Mutations in a minibinder against an actinomycete pyridoxamine 5'-phosphate oxidase domain protein

The target was a pyridoxamine 5'-phosphate oxidase N-terminal domain-containing protein from Actinomycetes, of which the sequence below may be one domain. Its site spanned strands, helices and loops, and combined nonpolar side chains with charged groups and exposed backbone.

Target sequence: MASLDDPKIREFLTGGTKTGHLGYLAKDGRPLAAPIWFVLDGDRIAFNTGATTAKGRAIQRDPRVVLTVDLPEPPYAFVQIQGVVVIDEDLDEVRRIATLCGGRYMGPDRADEFGARNGVPGELAVWIDTTKVIAGLDVSG

Starting minibinder, 84 residues: GYEFDELLEIVRRLSKKHGVDLSDALVEAMAGSMDDYQHFYNKFGREAALAPLPTFKSVMLASVGLTGNPRAKRLADELFAQLQ

Predicted structure:
Amino acid sequence: MASLDDPKIREFLTGGTKTGHLGYLAKDGRPLAAPIWFVLDGDRIAFNTGATTAKGRAIQRDPRVVLTVDLPEPPYAFVQIQGVVVIDEDLDEVRRIATLCGGRYMGPDRADEFGARNGVPGELAVWIDTTKVIAGLDVSG
Amino acid sequence: GYEFDELLEIVRRLSKKHGVDLSDALVEAMAGSMDDYQHFYNKFGREAALAPLPTFKSVMLASVGLTGNPRAKRLADELFAQLQ
């Protein structure tokens, strides 16, 4: 059974600067999606989003999400994470996650810069409590 | 940046211009995608925001069922150009 404890899955998720595609639920129950930048924080996917964005309002209303991450070139791989979000407005946690994301996607020397820039009131720290993982890391062999 | 009501109006106006019929629910979805990108742009700056821009456009079109529609593609291009 696929799990975030699997080193191959963890390596896939943390390798490079892959964009995640977050699926979430609109107010009327329609599935919607948005690209996100994310990190692995312990055993959970973590990201920031603005509390008043479409995605931010939606996950505060209904925490059910799916995250997909893929490699769109050979050997073609994917990981899908189903779960429910946990949200925190605590500024220390918001800033910590913003720092980790900044370091991953903007470079480690800019981590503190983006932590300060984006770890501000109005931003959320978001973790996905994983309920199921589906992975195809050996699709092409 | 734009307030959400302004994004709704931009979507309505430009969808008419490009001949793309949108229900109110789809107008709201497209404005939401614009708002997500605007927030991303504000967080990381113009240069970094260019990298995921094609993904924001394709996800917007997929979320409203208009992937592959050439009028909708031109609409999405112009919508995101408003945010540049």

The binder faced the site with its second and third helices. Every statement about binding here rests on a computed assessment of a predicted structure, and nothing was measured. Each candidate carried one mutation and was compared with the incumbent, the best design up to that point.

1. H39Q was annotated as probably a worse binder. In helix 2 of the starting design, His39 had packed against target Gly50, Thr53 and Glu123, hydrogen bonding to Glu123 and the Gly50 backbone. The glutamine candidate could not be placed reliably on the target. A flexible amide may be a poor substitute for a ring that holds its polar atoms in a fixed arrangement. His39 stayed.

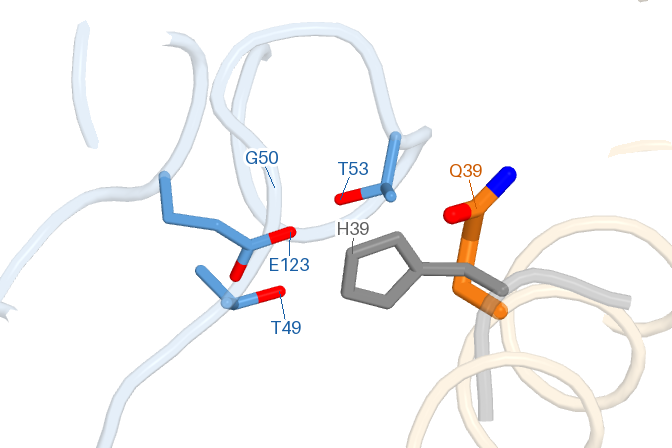
H39Q, with the old side chain in gray, the new one in orange, and target Thr49, Gly50, Thr53 and Glu123 in blue. Here and below, any dashes link polar atoms that lie close in one sampled model; the text counts only contacts that most of the models share.

2. For F40G, the predicted outcome was a large loss of affinity. Binder Phe40, in helix 2, had rested against target Trp37, and no dependable complex emerged without it. Glycine removed the whole side chain and may also have destabilized the helix. The mutation was dropped.

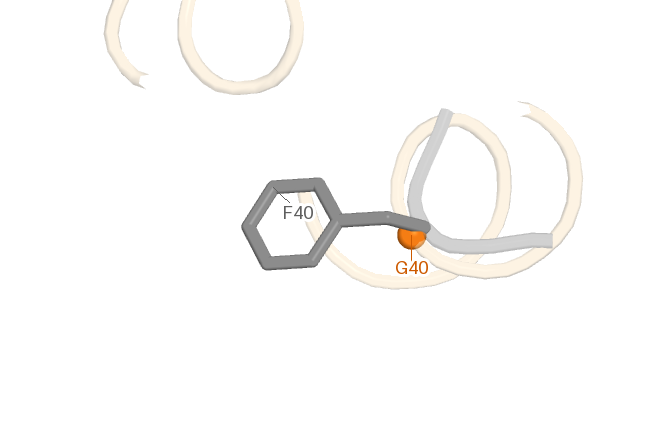
F40G, with the old binder laid onto the new pose and no target residue near enough to draw.

3. Computed against the incumbent, F40L was strongly negative for binding. Leucine is hydrophobic and favors helices, yet with it in place of the ring that met target Trp37, the binding mode became uncertain. This suggested a need for the size or flat face of phenylalanine, which was retained.

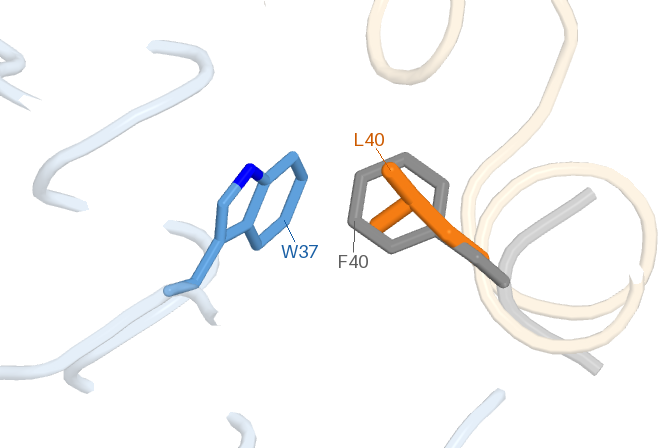
F40L beside target Trp37.

4. With F56D, the modelled hold of the binder on the target loosened sharply. Phe56, in binder helix 3, had lain against target Pro35, and the aspartate candidate had no trustworthy placement. Aromatic rings pack well on proline, whereas a carboxylate would probably be costly to bury there. The incumbent stood.

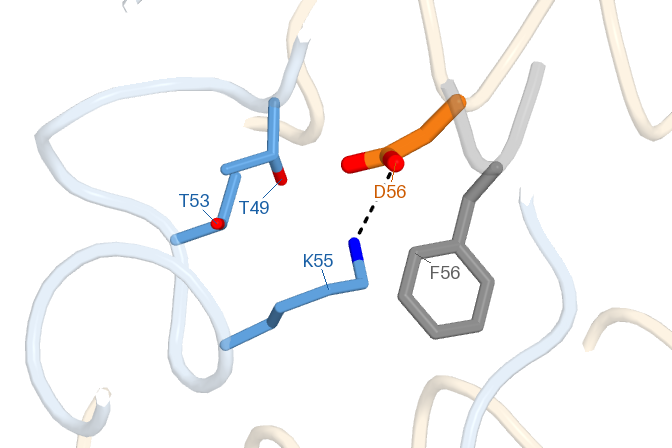
F56D, with the old binder laid onto the new pose and target Thr49, Thr53 and Lys55 drawn.

5. Once F44L was made, the predicted interaction with the target was severely undermined. Phe44 of binder helix 2 had contacted a nonpolar cluster of target Trp37, Met106 and Phe114. Leucine may have been unable to span that cluster, although the model was too uncertain to show its contacts. Phe44 was kept.

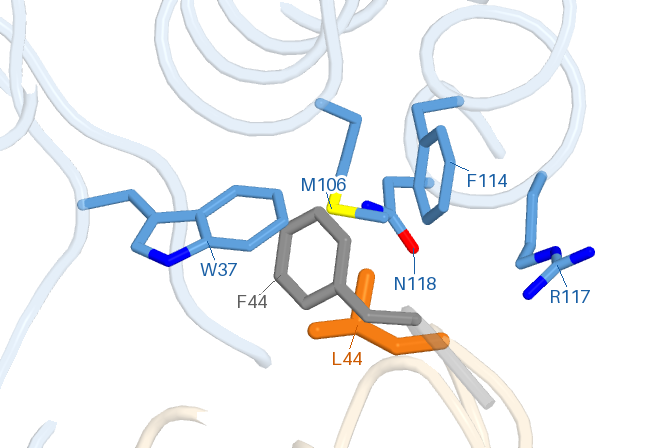
F44L among target Trp37, Met106, Phe114, Arg117 and Asn118.

6. The D36E variant roughly kept its predicted affinity. Binder Asp36, in helix 2, had packed against target Lys55 and formed a salt bridge with it. Glutamate did both, and added packing on target Ala54 and hydrogen bonds to the backbone of Ala54 and Lys55. The additions brought no evident benefit, so Asp36 remained.

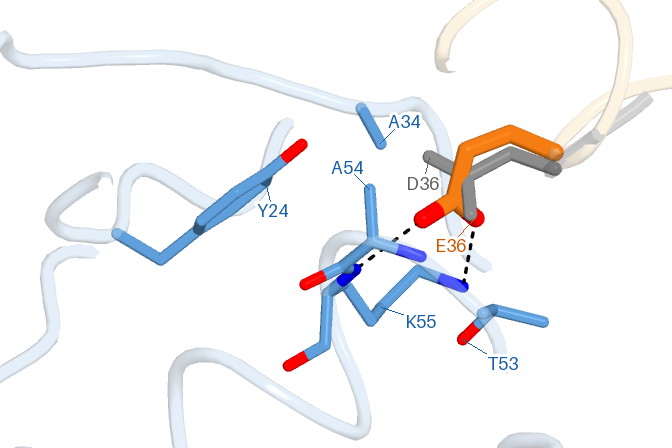
D36E near target Tyr24, Ala34, Thr53, Ala54 and Lys55.

7. T55L was annotated as probably a much worse binder. Thr55, in binder helix 3, had sat against target His21 and Pro35. No reliable arrangement was found for the leucine candidate, perhaps because the larger side chain crowded a close approach to the target's strands. The starting design remained the incumbent.

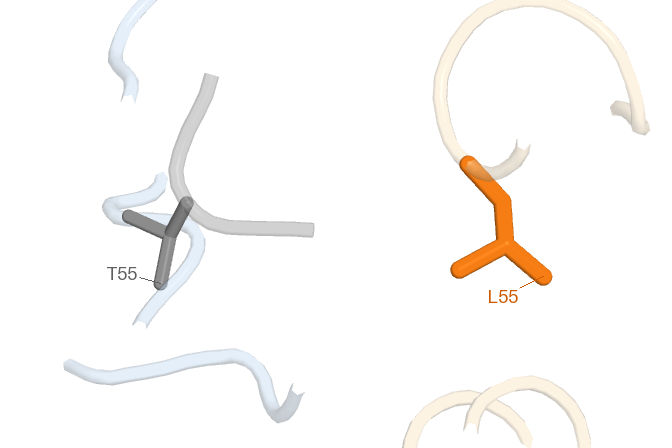
T55L, with the old binder laid onto the new pose and no target residue within drawing range.

8. For K43Q, the predicted outcome was a gain of affinity. This helix 2 position kept the hydrogen bonds from its backbone to target Arg117 and Asn118, and its packing on Asn118, but lost a salt bridge to target Glu123. Elsewhere, binder Asp36 gained a hydrogen bond to the target's Ala54 backbone. These contacts did not clearly explain the result, though the lysine's charge may have cost more to take out of water than the bridge repaid. K43Q was carried forward.

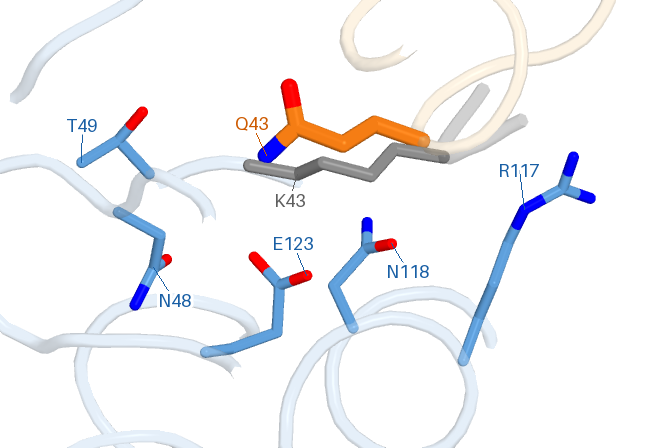
K43Q with target Asn48, Thr49, Arg117, Asn118 and Glu123.

9. Computed against the new incumbent, D36E was essentially flat for binding. Binder Asp36 already hydrogen bonded to the backbone of target Ala54 and Lys55 and paired with the Lys55 charge. Glutamate added only packing on Ala54, so either acid appeared to serve. The mutation was not adopted.

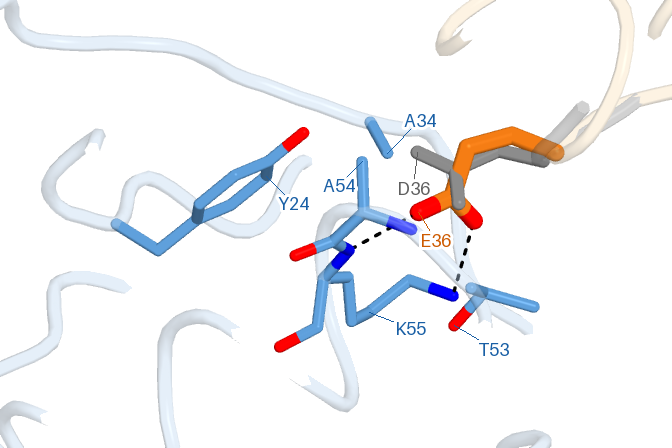
D36E alongside target Tyr24, Ala34, Thr53, Ala54 and Lys55.

10. With S63M, the binder's predicted hold loosened greatly. Ser63, in binder helix 3, had only grazed target Arg30 and Leu32, yet the methionine candidate yielded no convincing complex. A long nonpolar side chain may have been hard to accommodate beside that strand. The incumbent was unchanged.

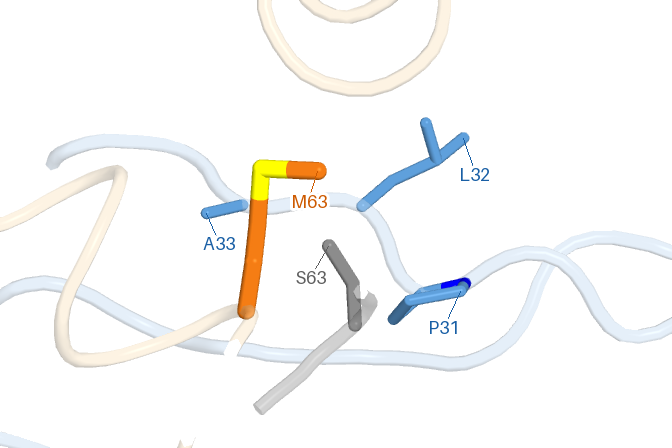
S63M, with the old binder laid onto the new pose and target Pro31, Leu32 and Ala33 drawn.

11. Once P52M was made, the modelled interaction was greatly strengthened. Pro52, in binder helix 3, had made no consistent contact with the target. Methionine reached target Thr19 and Trp37, while binder Val59 picked up packing on target Ala34. The new side chain plausibly filled unused space beside the tryptophan, and replacing proline may also have helped the helix. P52M joined K43Q in the incumbent.

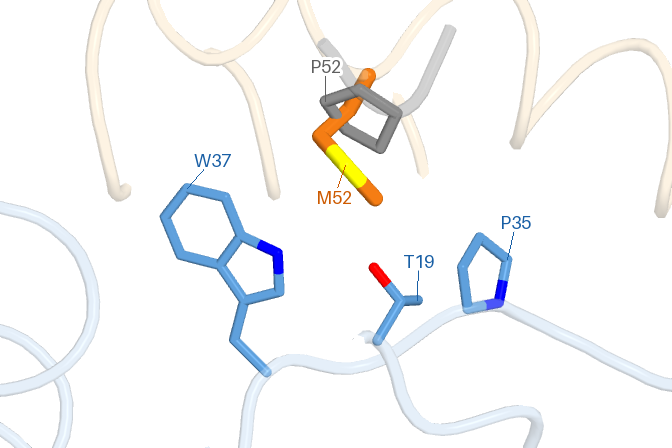
P52M next to target Thr19, Pro35 and Trp37.

12. The D36V variant lost predicted affinity. Valine still touched target Lys55 but lacked aspartate's salt bridge and its hydrogen bond to that residue's backbone. Binder Asp35 gained contact with target Thr53, while binder Ala29 and Ser63 left target Leu32 and binder Val59 left target Ala34. Taken with the glutamate results, this pointed to the value of a negative charge, and Asp36 stayed.

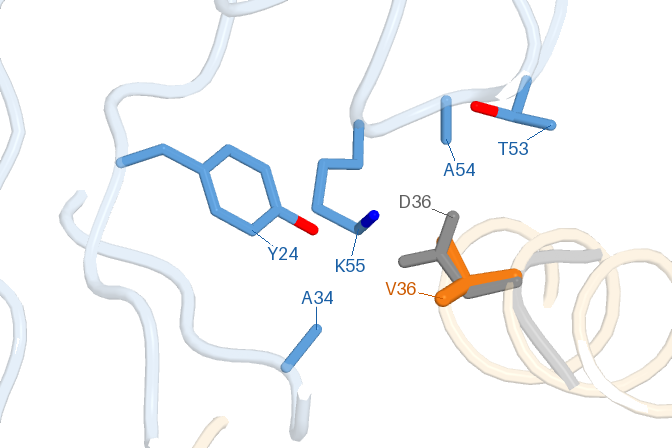
D36V near target Tyr24, Ala34, Thr53, Ala54 and Lys55.

13. F40I was annotated as probably a far worse binder. Where phenylalanine had met target Trp37, isoleucine found no lasting contact. Binder Met52 traded target Thr19 for Pro35, and binder Ala48 and Val59 lost their packing on target Met106 and Ala34, respectively. As with glycine and leucine, the missing aromatic ring was the likely cause. Phe40 was retained.

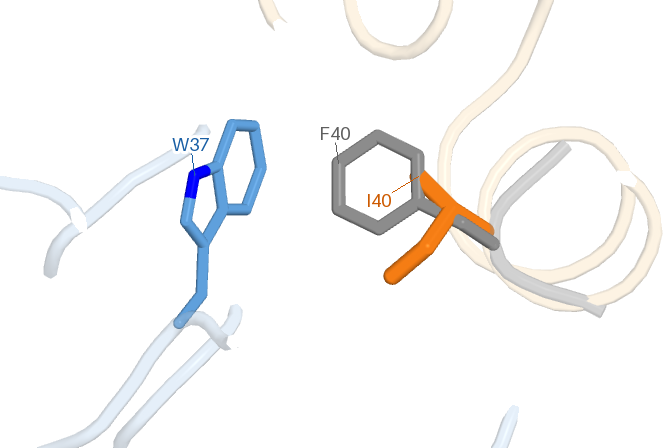
F40I beside target Trp37.

14. For F56D, now made on the incumbent containing Gln43 and Met52, the predicted outcome was a large loss of affinity. Aspartate still lay against target Pro35, which binder Met52 now also touched. However, binder Ala29, Ala48 and Val59 separated from target Leu32, Met106 and Ala34, respectively. A charged group on the proline apparently could not replace an aromatic face, and the candidate was discarded.

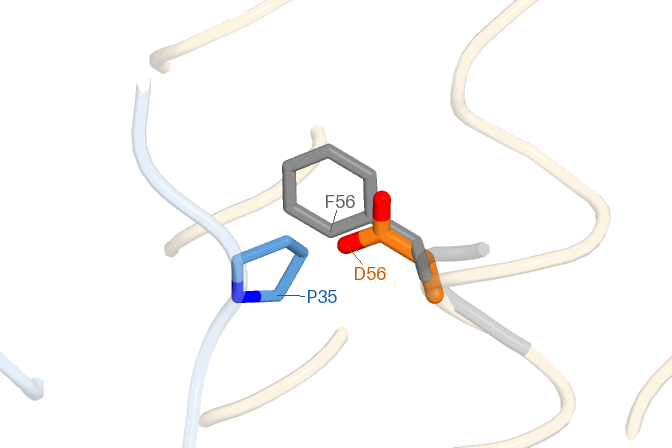
F56D beside target Pro35.

15. Computed against the same incumbent, F56V was negative for binding. Valine only brushed target Pro35. Binder Met52 again gained contact with that proline, and binder Ala48 and Val59 again lost target Met106 and Ala34. The milder penalty than with aspartate suggested that nonpolar character helped but that reach mattered too. Phe56 stayed.

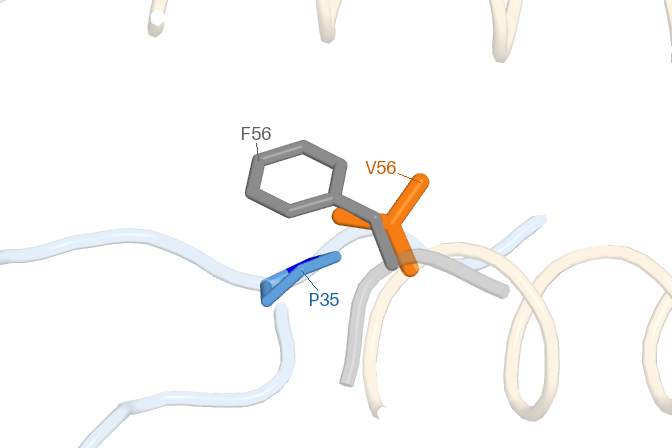
F56V beside target Pro35.

16. With S63N, the binder's predicted hold tightened. Asparagine kept the packing that serine now made on target Leu32 and added a hydrogen bond to the backbone of target Ala33. That bond, which a methionine side chain could not readily supply, seemed to outweigh losses elsewhere: binder Ala29 left Leu32, and binder Asp36 kept only its salt bridge to target Lys55. S63N was carried forward.

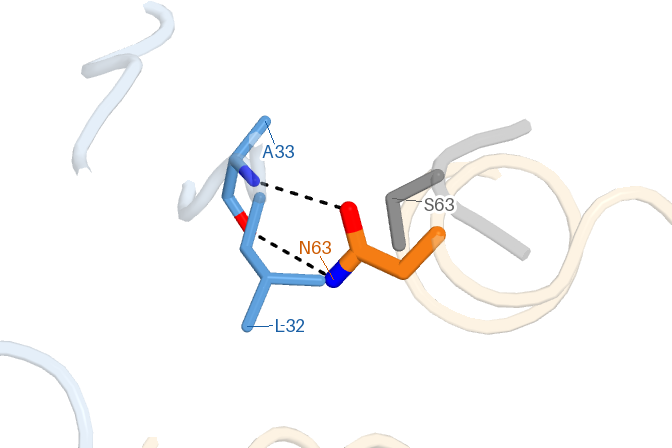
S63N with target Leu32 and Ala33.

17. Once F44W was made, the computed interaction was preserved at about the incumbent's level. Tryptophan retained the contacts with target Trp37, Met106 and Phe114 and extended to Cys101 and Gly102, but binder Met52 lost its packing on target Trp37. The gain and loss may have offset each other. Phe44 remained.

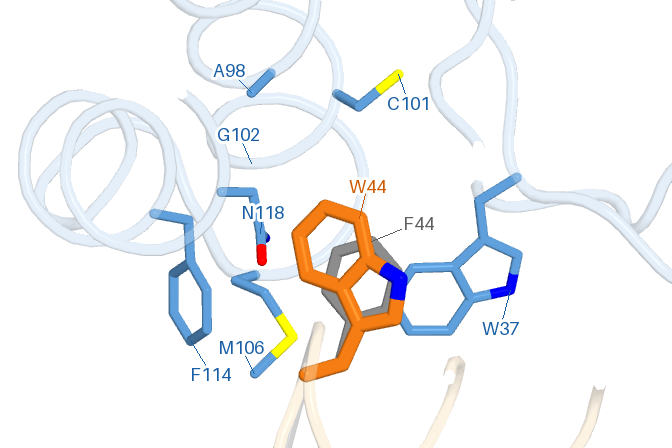
F44W among target Trp37, Ala98, Cys101, Gly102, Met106, Phe114 and Asn118.

18. The F44V variant lost affinity in the prediction. Valine touched target Trp37 but fell short of Met106 and Phe114. New hydrogen bonds from binder Asp36 to the target's Ala54 backbone and from binder Gln43 to target Glu123 apparently did not compensate. The cluster seemed to prefer an aromatic ring, although the contacts did not explain why leucine, tried on an earlier incumbent, had cost more. The mutation was dropped.

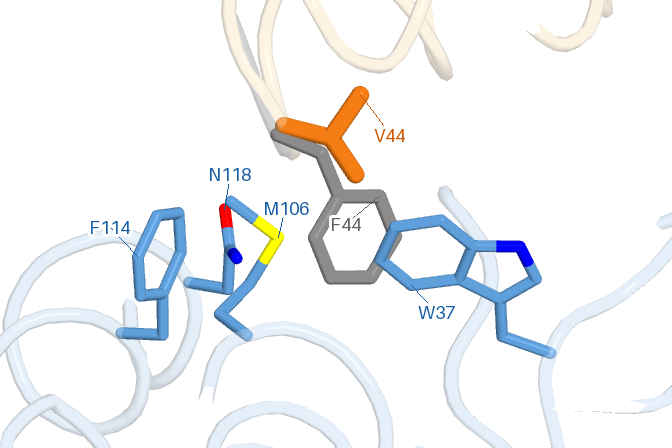
F44V among target Trp37, Met106, Phe114 and Asn118.

The best design overall was candidate 16, which combined K43Q, P52M and S63N. It was predicted to bind far better than the start, and its interface was modelled with confidence.

Final sequence: GYEFDELLEIVRRLSKKHGVDLSDALVEAMAGSMDDYQHFYNQFGREAALAMLPTFKSVMLANVGLTGNPRAKRLADELFAQLQ

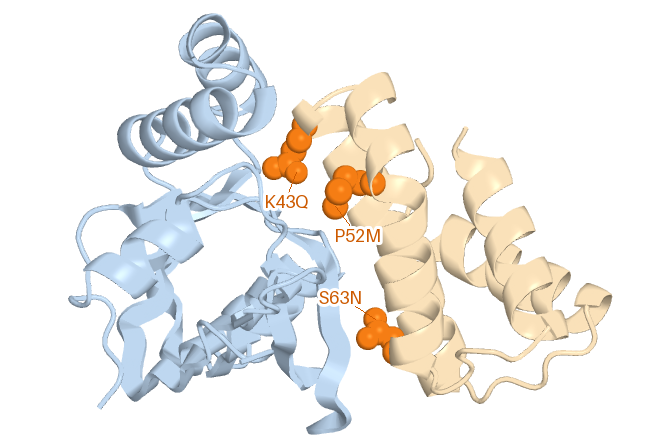
The whole final complex, with the target in pale blue, the binder in pale orange and the side chains that differ from the start as orange spheres.

The predictions favored a binder that covered target Pro35 and Trp37 with large nonpolar side chains. That meant phenylalanine at binder position 40 against Trp37, phenylalanine at 56 against Pro35, and phenylalanine or tryptophan at 44 across target Trp37, Met106 and Phe114. Methionine at 52, reaching target Thr19 and Trp37, gave the largest predicted gain from a single mutation.

Around that core, the predictions favored specific polar partners. These were histidine at binder position 39 for target Gly50 and Glu123, either acid at 36 for target Lys55, glutamine over lysine at 43 beside target Asn118, and asparagine at 63 for the target's Ala33 backbone. They argued against replacing the core aromatics with smaller aliphatic residues, glycine or aspartate, and against glutamine at 39, valine at 36, leucine in place of Thr55, and methionine at 63.